Q: The target is the ParE toxin of the type II toxin-antitoxin system parDE, from Alphaproteobacteria.

Target sequence: MAKLIVSPQAELDTATIVAMLTDTAGTSVAERYRRDFEELFERFTKFPTSGSPRRSLSRYARIGVVAPYVVIYEHRGETVRIVRVLDGRRNITRKLVRE

Starting nanobody, numbered sequentially like the target: QVQLVESGGGLVQAGGSLRLSCAASGRTDSIDAMGWFRQAPGKERDIVAAISINGGGAYYADSVKGRFTISRDNAKNTVYLQMNSLKPEDTAVYYCNANISSSDDGIDSSSWGQGTQVTVSS

Predicted structure:
Amino acid sequence: MAKLIVSPQAELDTATIVAMLTDTAGTSVAERYRRDFEELFERFTKFPTSGSPRRSLSRYARIGVVAPYVVIYEHRGETVRIVRVLDGRRNITRKLVRE
Amino acid sequence: QVQLVESGGGLVQAGGSLRLSCAASGRTDSIDAMGWFRQAPGKERDIVAAISINGGGAYYADSVKGRFTISRDNAKNTVYLQMNSLKPEDTAVYYCNANISSSDDGIDSSSWGQGTQVTVSS
């Protein structure tokens, strides 16, 4: 299994998504998303190459999905680092255009 | 490019209250969310509370729900953590962190403060 590192940015992303969902859709829905994110992160430790490559972000970047959210992670060696969790319905590519 | 300074920690008896502050400076217009984390001796750093700068709700860890309140003052670029009904288990160094949503500094860009000690005596 790969080592999981959740960046502070991804922790804040996830926390604020859960807060927004609690407010707009209720606690039950928000908790389901929180568990789904955790399960997806754990799945990446077991299957680090399961996410789709996204070379436009970086050489090691990959994408997983908890719809409508996109989980951006990097797989390097035996480490999976969760980088961001963003709403995929928005102009995510503008925010993620590197350089 | 974002600097964070925590303050307001201290020693307090169980059941007491403290208010932490996290003042942000620098490129604060790119801050999208701020949150509080804490680290007790020998433990990993855990998220405590988070707030979106652009509206939305606040997040609280289960261990602090109903006792802690996160709030913000956009005019001062400052986030507060009001901690009530403090327990010895809340003893930790509290750290502030900011998420920068539109920075070109990289996907994993974030900023930490130096931390402020909170000690709750029984």

Everything said here about structures and binding is computed rather than measured.

What do the binder substitutions Asp32Glu and Ala58Thr do in the first step?

A: The prediction is essentially unchanged, so neither is kept. In CDR1, Asp32 has no stable contact, while the longer glutamate forms a salt bridge with the target's Arg90. In CDR2, position 58 only grazes the target's Ala19 either way.

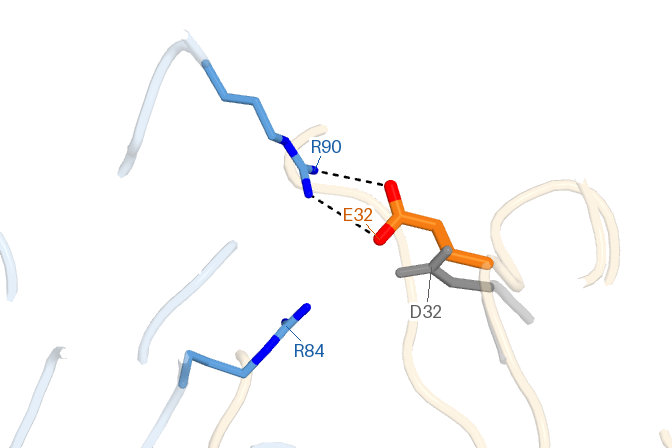
Asp32Glu is shown by the target's Arg84 and Arg90, with the old side chain gray, the new one orange and target residues blue. Here and below, any dashes link polar atoms that lie close in one sampled model; the text goes by what most predictions agree on, which may be fewer bonds.

Q: What about Ile107Glu with Asp108Tyr, in CDR3?

A: The pair is computed to be favorable, and both carry forward. Ile107 packs against the target's Arg84, whereas glutamate only brushes its Arg98. Asp108 has no lasting partner, but tyrosine lies against the target's Gln9, Arg98 and Glu99. The ring's broad surface may help, though the substitutions cannot be credited separately.

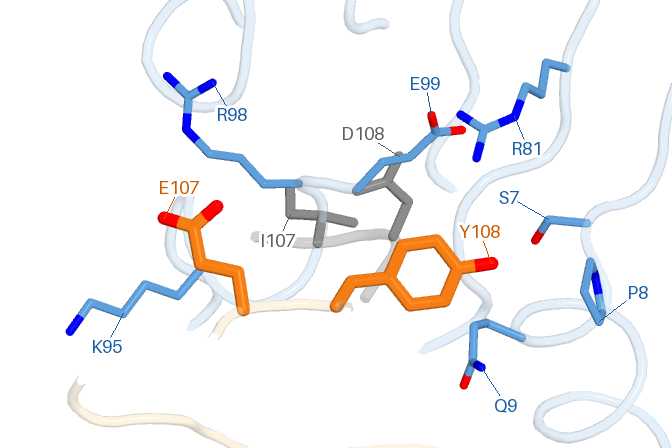
Ile107Glu and Asp108Tyr appear with the target's Gln9, Arg98 and Glu99, the old binder overlaid on the new pose.

Q: How do Ala50Phe and Ala58Leu fare in CDR2?

A: They are strongly disfavored by the calculation and are dropped. Ala50 lightly touches the target's helix at Leu12, Ala15 and Thr16, and Ala58 skims its Ala19. The variant has no reliable pose. Phenylalanine may be too bulky so near the helix, but leucine could also contribute.

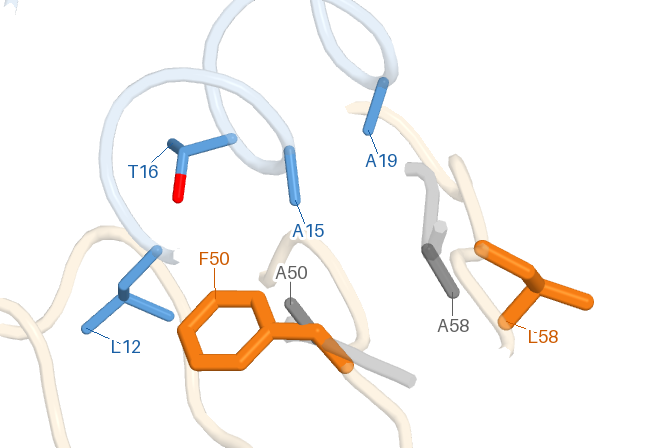
Ala50Phe and Ala58Leu are drawn with the target's Leu12, Ala15, Thr16 and Ala19.

Q: And Asn97Leu, in CDR3?

A: It is predicted to bind better and becomes the best design so far. Asparagine hardly meets the target's Pro8, Gln9 and Leu12, while leucine packs against them, probably because a hydrophobic side chain suits this largely nonpolar patch. The pose shifts: the binder's Ala33 gains contact with the target's Leu12 and Thr16, while framework residue Phe37 loses Leu12.

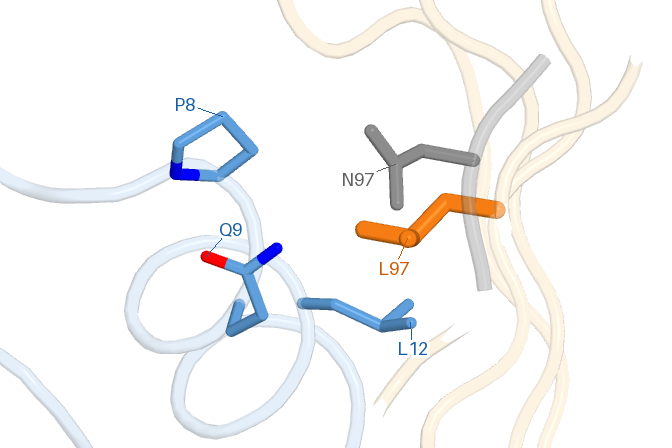
Asn97Leu is shown beside the target's Pro8, Gln9 and Leu12.

Q: What follows from Tyr59Glu in CDR2 with Ala98Pro in CDR3?

A: This design comes out far behind in the prediction and is discarded. Tyr59 rests on the target's Ala15. Glutamate adds packing on Val18 and Ala19 and a salt bridge to Arg34, but sits near the target's like-charged Glu31. Pro98 grazes the target's Gln9 and Leu12, where alanine has no steady contact. As the pose moves, the binder's Leu97 loses Leu12 and its Asn99 loses a hydrogen bond to Gln9. Charge repulsion or a backbone distorted by proline could be responsible.

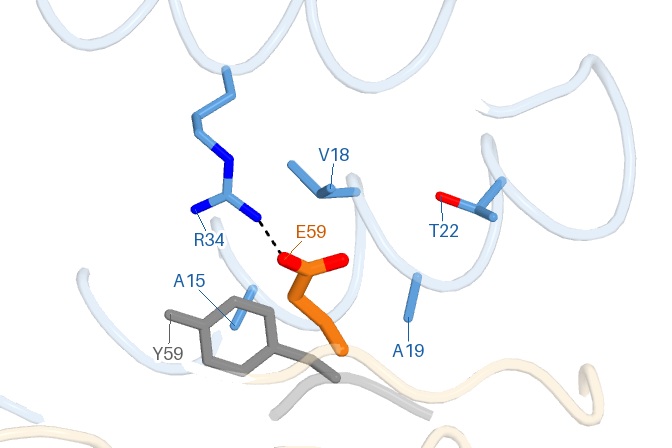
Tyr59Glu appears with the target's Ala15, Val18, Ala19 and Arg34.

Q: What does Asn99Val do in CDR3?

A: The calculation shows no real difference, and asparagine stays. It hydrogen-bonds to the target's Asp13 and Gln9 backbone, and packs on Gln9, Leu12 and Arg84. Valine retains only the packing, while the binder's Ser101 gains a hydrogen bond to the target's Arg90. Asparagine's polar bonds therefore seem replaceable.

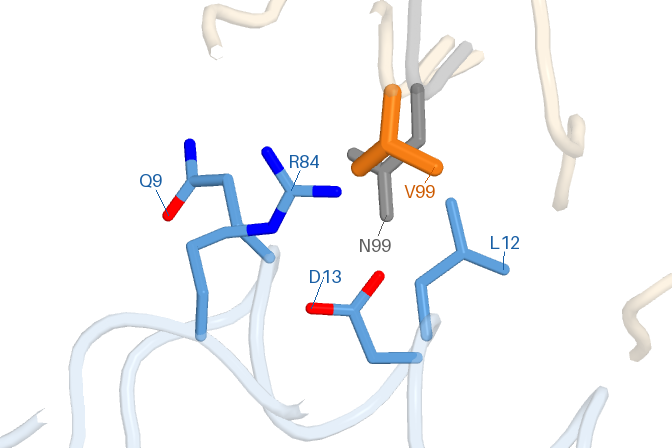
Asn99Val is drawn among the target's Gln9, Leu12, Asp13 and Arg84.

Q: How about Gly56Phe and Ala58His, in CDR2?

A: They come out level in the prediction and are not retained. Before and after, position 56 only skims the target's Met20 and Asp23, and position 58 its Ala19. The added rings find no substantial packing.

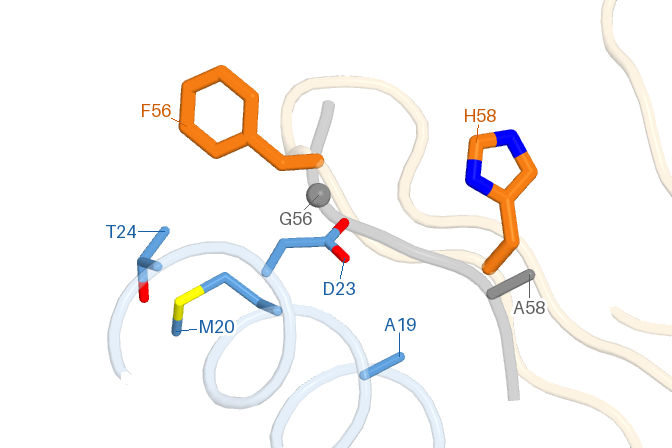
Gly56Phe and Ala58His are shown near the target's Ala19, Met20 and Asp23.

Q: What happens with Tyr59Ala?

A: Predicted binding is about the same, so tyrosine remains. Alanine still packs on the target's Ala15, and framework residue Ile47 gains contact with the target's Glu11. The aromatic ring appears dispensable.

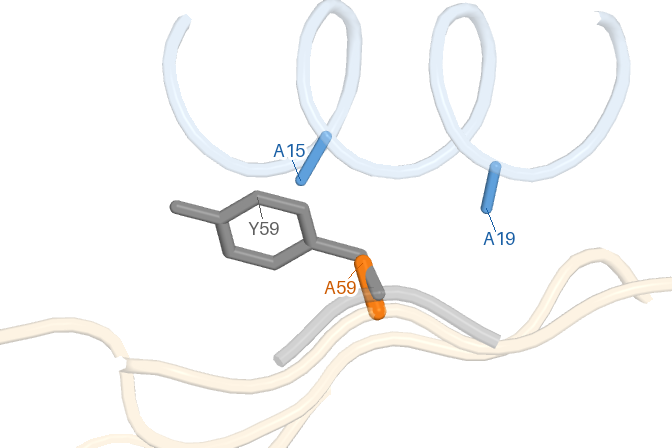
Tyr59Ala appears beside the target's Ala15 and Ala19.

Q: And Tyr108Phe?

A: It is computed to be neutral and is not adopted. In the best design so far, Tyr108 lies against the target's Leu96. Without the hydroxyl, the ring settles on the target's Leu57, Ile72, Val83, Arg84 and Leu86. That mostly hydrophobic surface should suit phenylalanine, so the contacts leave the lack of gain unexplained.

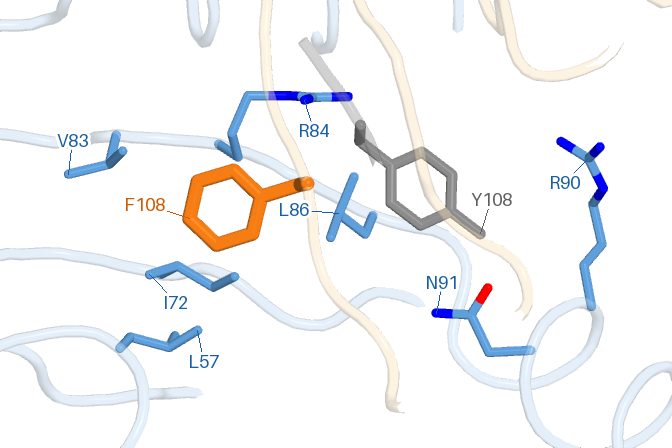
Tyr108Phe is drawn with the target's Leu57, Ile72, Val83, Arg84 and Leu86.

Q: What is the effect of Gly35Glu, in CDR1?

A: It is computed to be highly unfavorable, and glycine stays. Gly35 just touches the target's Leu12, and with glutamate no dependable pose emerges. There is probably little room for a long side chain, and burying a charge beside leucine would be costly.

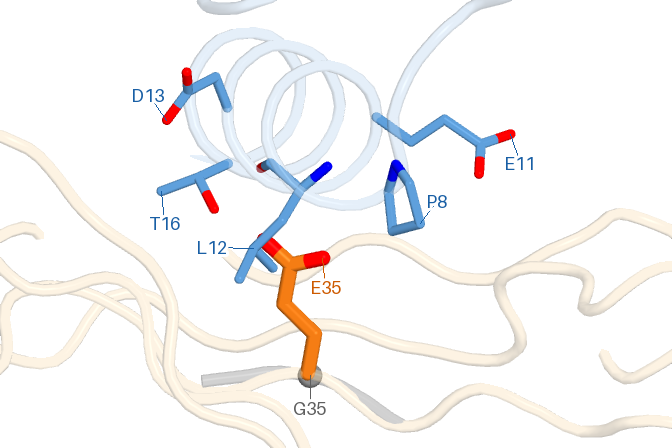
Gly35Glu, overlaid on the earlier design's pose, is shown near the target's Pro8, Glu11 and Leu12.

Q: What about Gly57Trp in CDR2 with Tyr108Val?

A: The pair is favored by the calculation and joins the best design so far. Gly57 only grazes the target's Ala19, Met20 and Asp23. Tryptophan covers these and Thr24 and hydrogen-bonds to Asp23, as suits a large ring carrying an NH group. Position 108 trades the target's Leu96 for its strand residues Arg84 and Leu86. Elsewhere, the binder's Ser52 gains the target's Thr16 as Ala33 loses it, and Ser101 hydrogen-bonds to the target's Arg90. Either substitution, or both, may supply the gain.

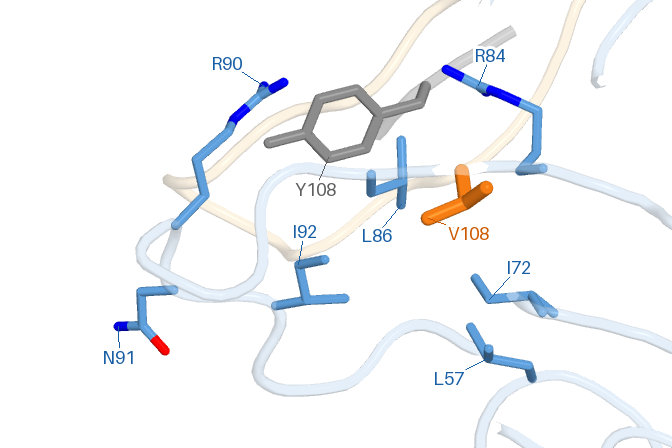
Tyr108Val is shown with target residues including Arg84 and Leu86.

Q: How does Asp32Glu do alongside Ser101Tyr, in CDR3?

A: The prediction hardly moves, and neither is kept. Asp32 now forms salt bridges with the target's Arg84 and Arg90, as does glutamate. Tyrosine gives up serine's hydrogen bonds to Arg90, but packs on the target's Arg90 and Asn91 and bonds to the Asn91 backbone, apparently an even exchange.

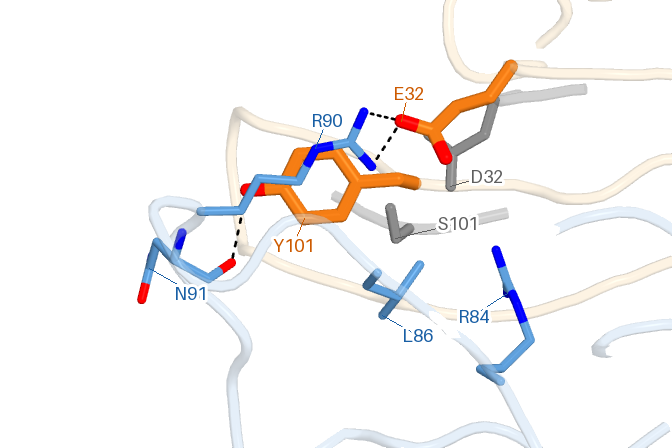
Asp32Glu and Ser101Tyr appear with the target's Arg84, Arg90 and Asn91.

Q: What do Asn99Leu and Asp105Glu do in CDR3?

A: The variant is predicted to bind worse and is set aside. Leucine keeps asparagine's packing but presses on the target's Asp13 without hydrogen bonding. Position 105 goes from brushing the target's Thr93, Arg94 and Lys95 to brushing only Lys95. The binder's Asp32 also loses its bridge to Arg84. Since valine is tolerated at 99, leucine's size is a likelier problem than the missing bonds, though Glu105 may contribute.

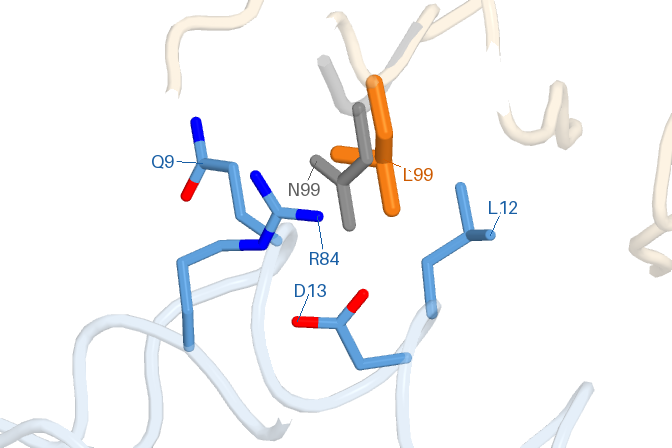
Asn99Leu is drawn among the target's Gln9, Leu12, Asp13 and Arg84.

Q: And Tyr59Asp with Ser101Lys?

A: They come out behind in the prediction, so both are dropped. Aspartate keeps the contact with the target's Ala15 and adds a salt bridge to its Arg34. Lysine loses serine's hydrogen bonds and scarcely touches the target's Arg90, perhaps through charge repulsion. The binder's Asp32, Ile100 and Val108 all lose their hold on the target's Arg84, which may outweigh the new bridge.

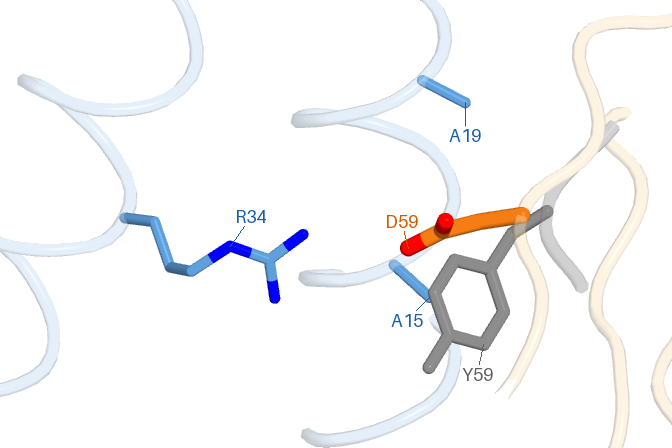
Tyr59Asp is shown with the target's Ala15, Ala19 and Arg34.

Q: What comes of Gly106Phe and Ser109Asn, in CDR3?

A: The calculation disfavors them, and neither carries forward. Gly106 skims the target's Ile92, Thr93 and Arg94, whereas phenylalanine packs on its Leu57 and Ile72 and makes a backbone hydrogen bond with Lys95. However, Ser109's backbone bond to the target's Arg84 disappears with asparagine, and the binder's Asp32 and Val108 lose Arg84 too. The new packing seems not to repay these losses.

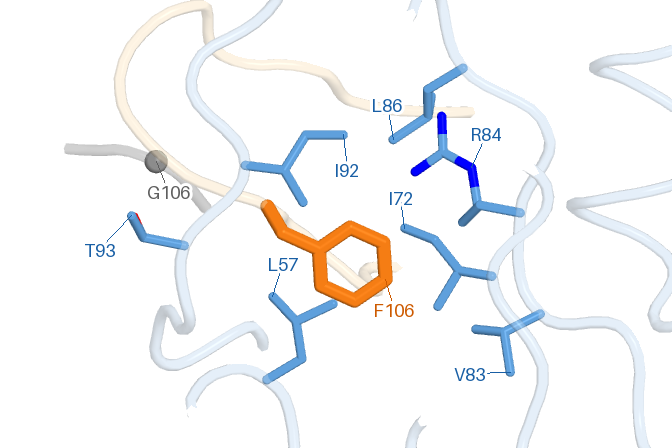
Gly106Phe appears near the target's Leu57 and Ile72, with the old binder overlaid on the new pose.

Q: What about Asn99Tyr?

A: It is predicted to bind far worse and is rejected. Asparagine fits among the target's Gln9, Leu12, Asp13 and Arg84, but tyrosine yields no trustworthy pose. Taken with the valine and leucine results, this suggests a space too tight for large side chains.

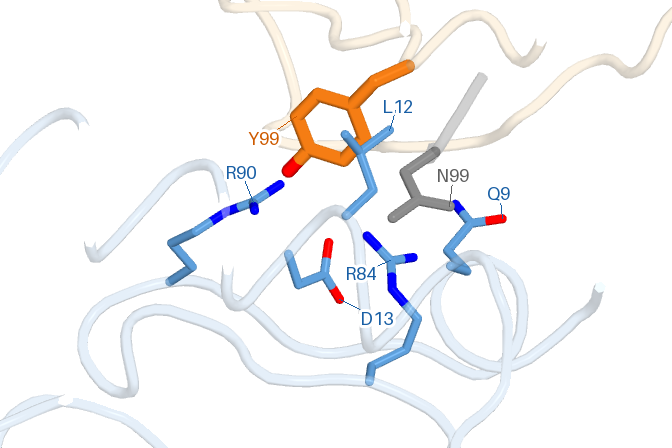
Asn99Tyr is drawn with the target's Gln9, Leu12, Asp13 and Arg84.

Q: Which design is best overall?

A: The one carrying Gly57Trp, Asn97Leu, Ile107Glu and Asp108Val relative to the start. It is predicted to bind far better than the starting nanobody, with a confidently modelled interface.

Final sequence: QVQLVESGGGLVQAGGSLRLSCAASGRTDSIDAMGWFRQAPGKERDIVAAISINGGWAYYADSVKGRFTISRDNAKNTVYLQMNSLKPEDTAVYYCLANISSSDDGEVSSSWGQGTQVTVSS

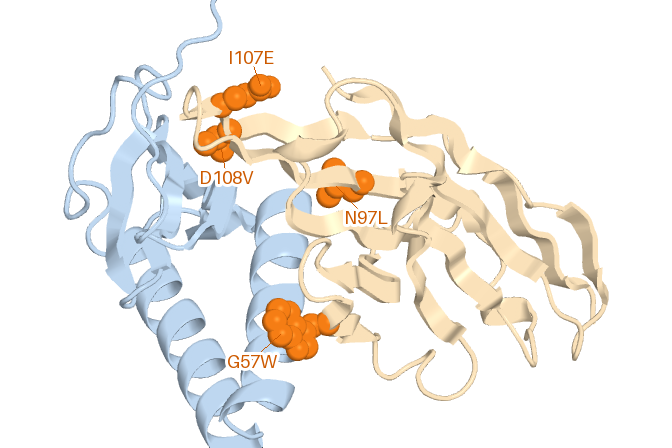
The whole final complex shows the target in pale blue, the binder in pale orange and side chains that differ from the start as orange spheres.

Q: What does this target want from a binder?

A: Along the target's helix, the predictions favor a hydrophobic residue at binder position 97, against Pro8, Gln9 and Leu12, the only gain traced to a single substitution. They also favor a compact residue at 99, asparagine or valine, and, as a pair, tryptophan at 57 over the target's Ala19 to Thr24 with valine at 108 on its Arg84 and Leu86.

Around the target's Arg84 and Arg90, the favored design has an acidic residue at binder position 32, backbone hydrogen bonds from 100 and 109, and a hydrogen-bonding side chain at 101. Several designs that come out behind lose contacts with Arg84.

The predictions argue against glutamate at binder position 35 and tyrosine at 99. Phenylalanine at 50, proline at 98, leucine at 99, lysine at 101, acids at 59 and the Phe106 and Asn109 pair are also suspect, though each appears only in combination. An added salt bridge or ring does not by itself ensure a predicted gain.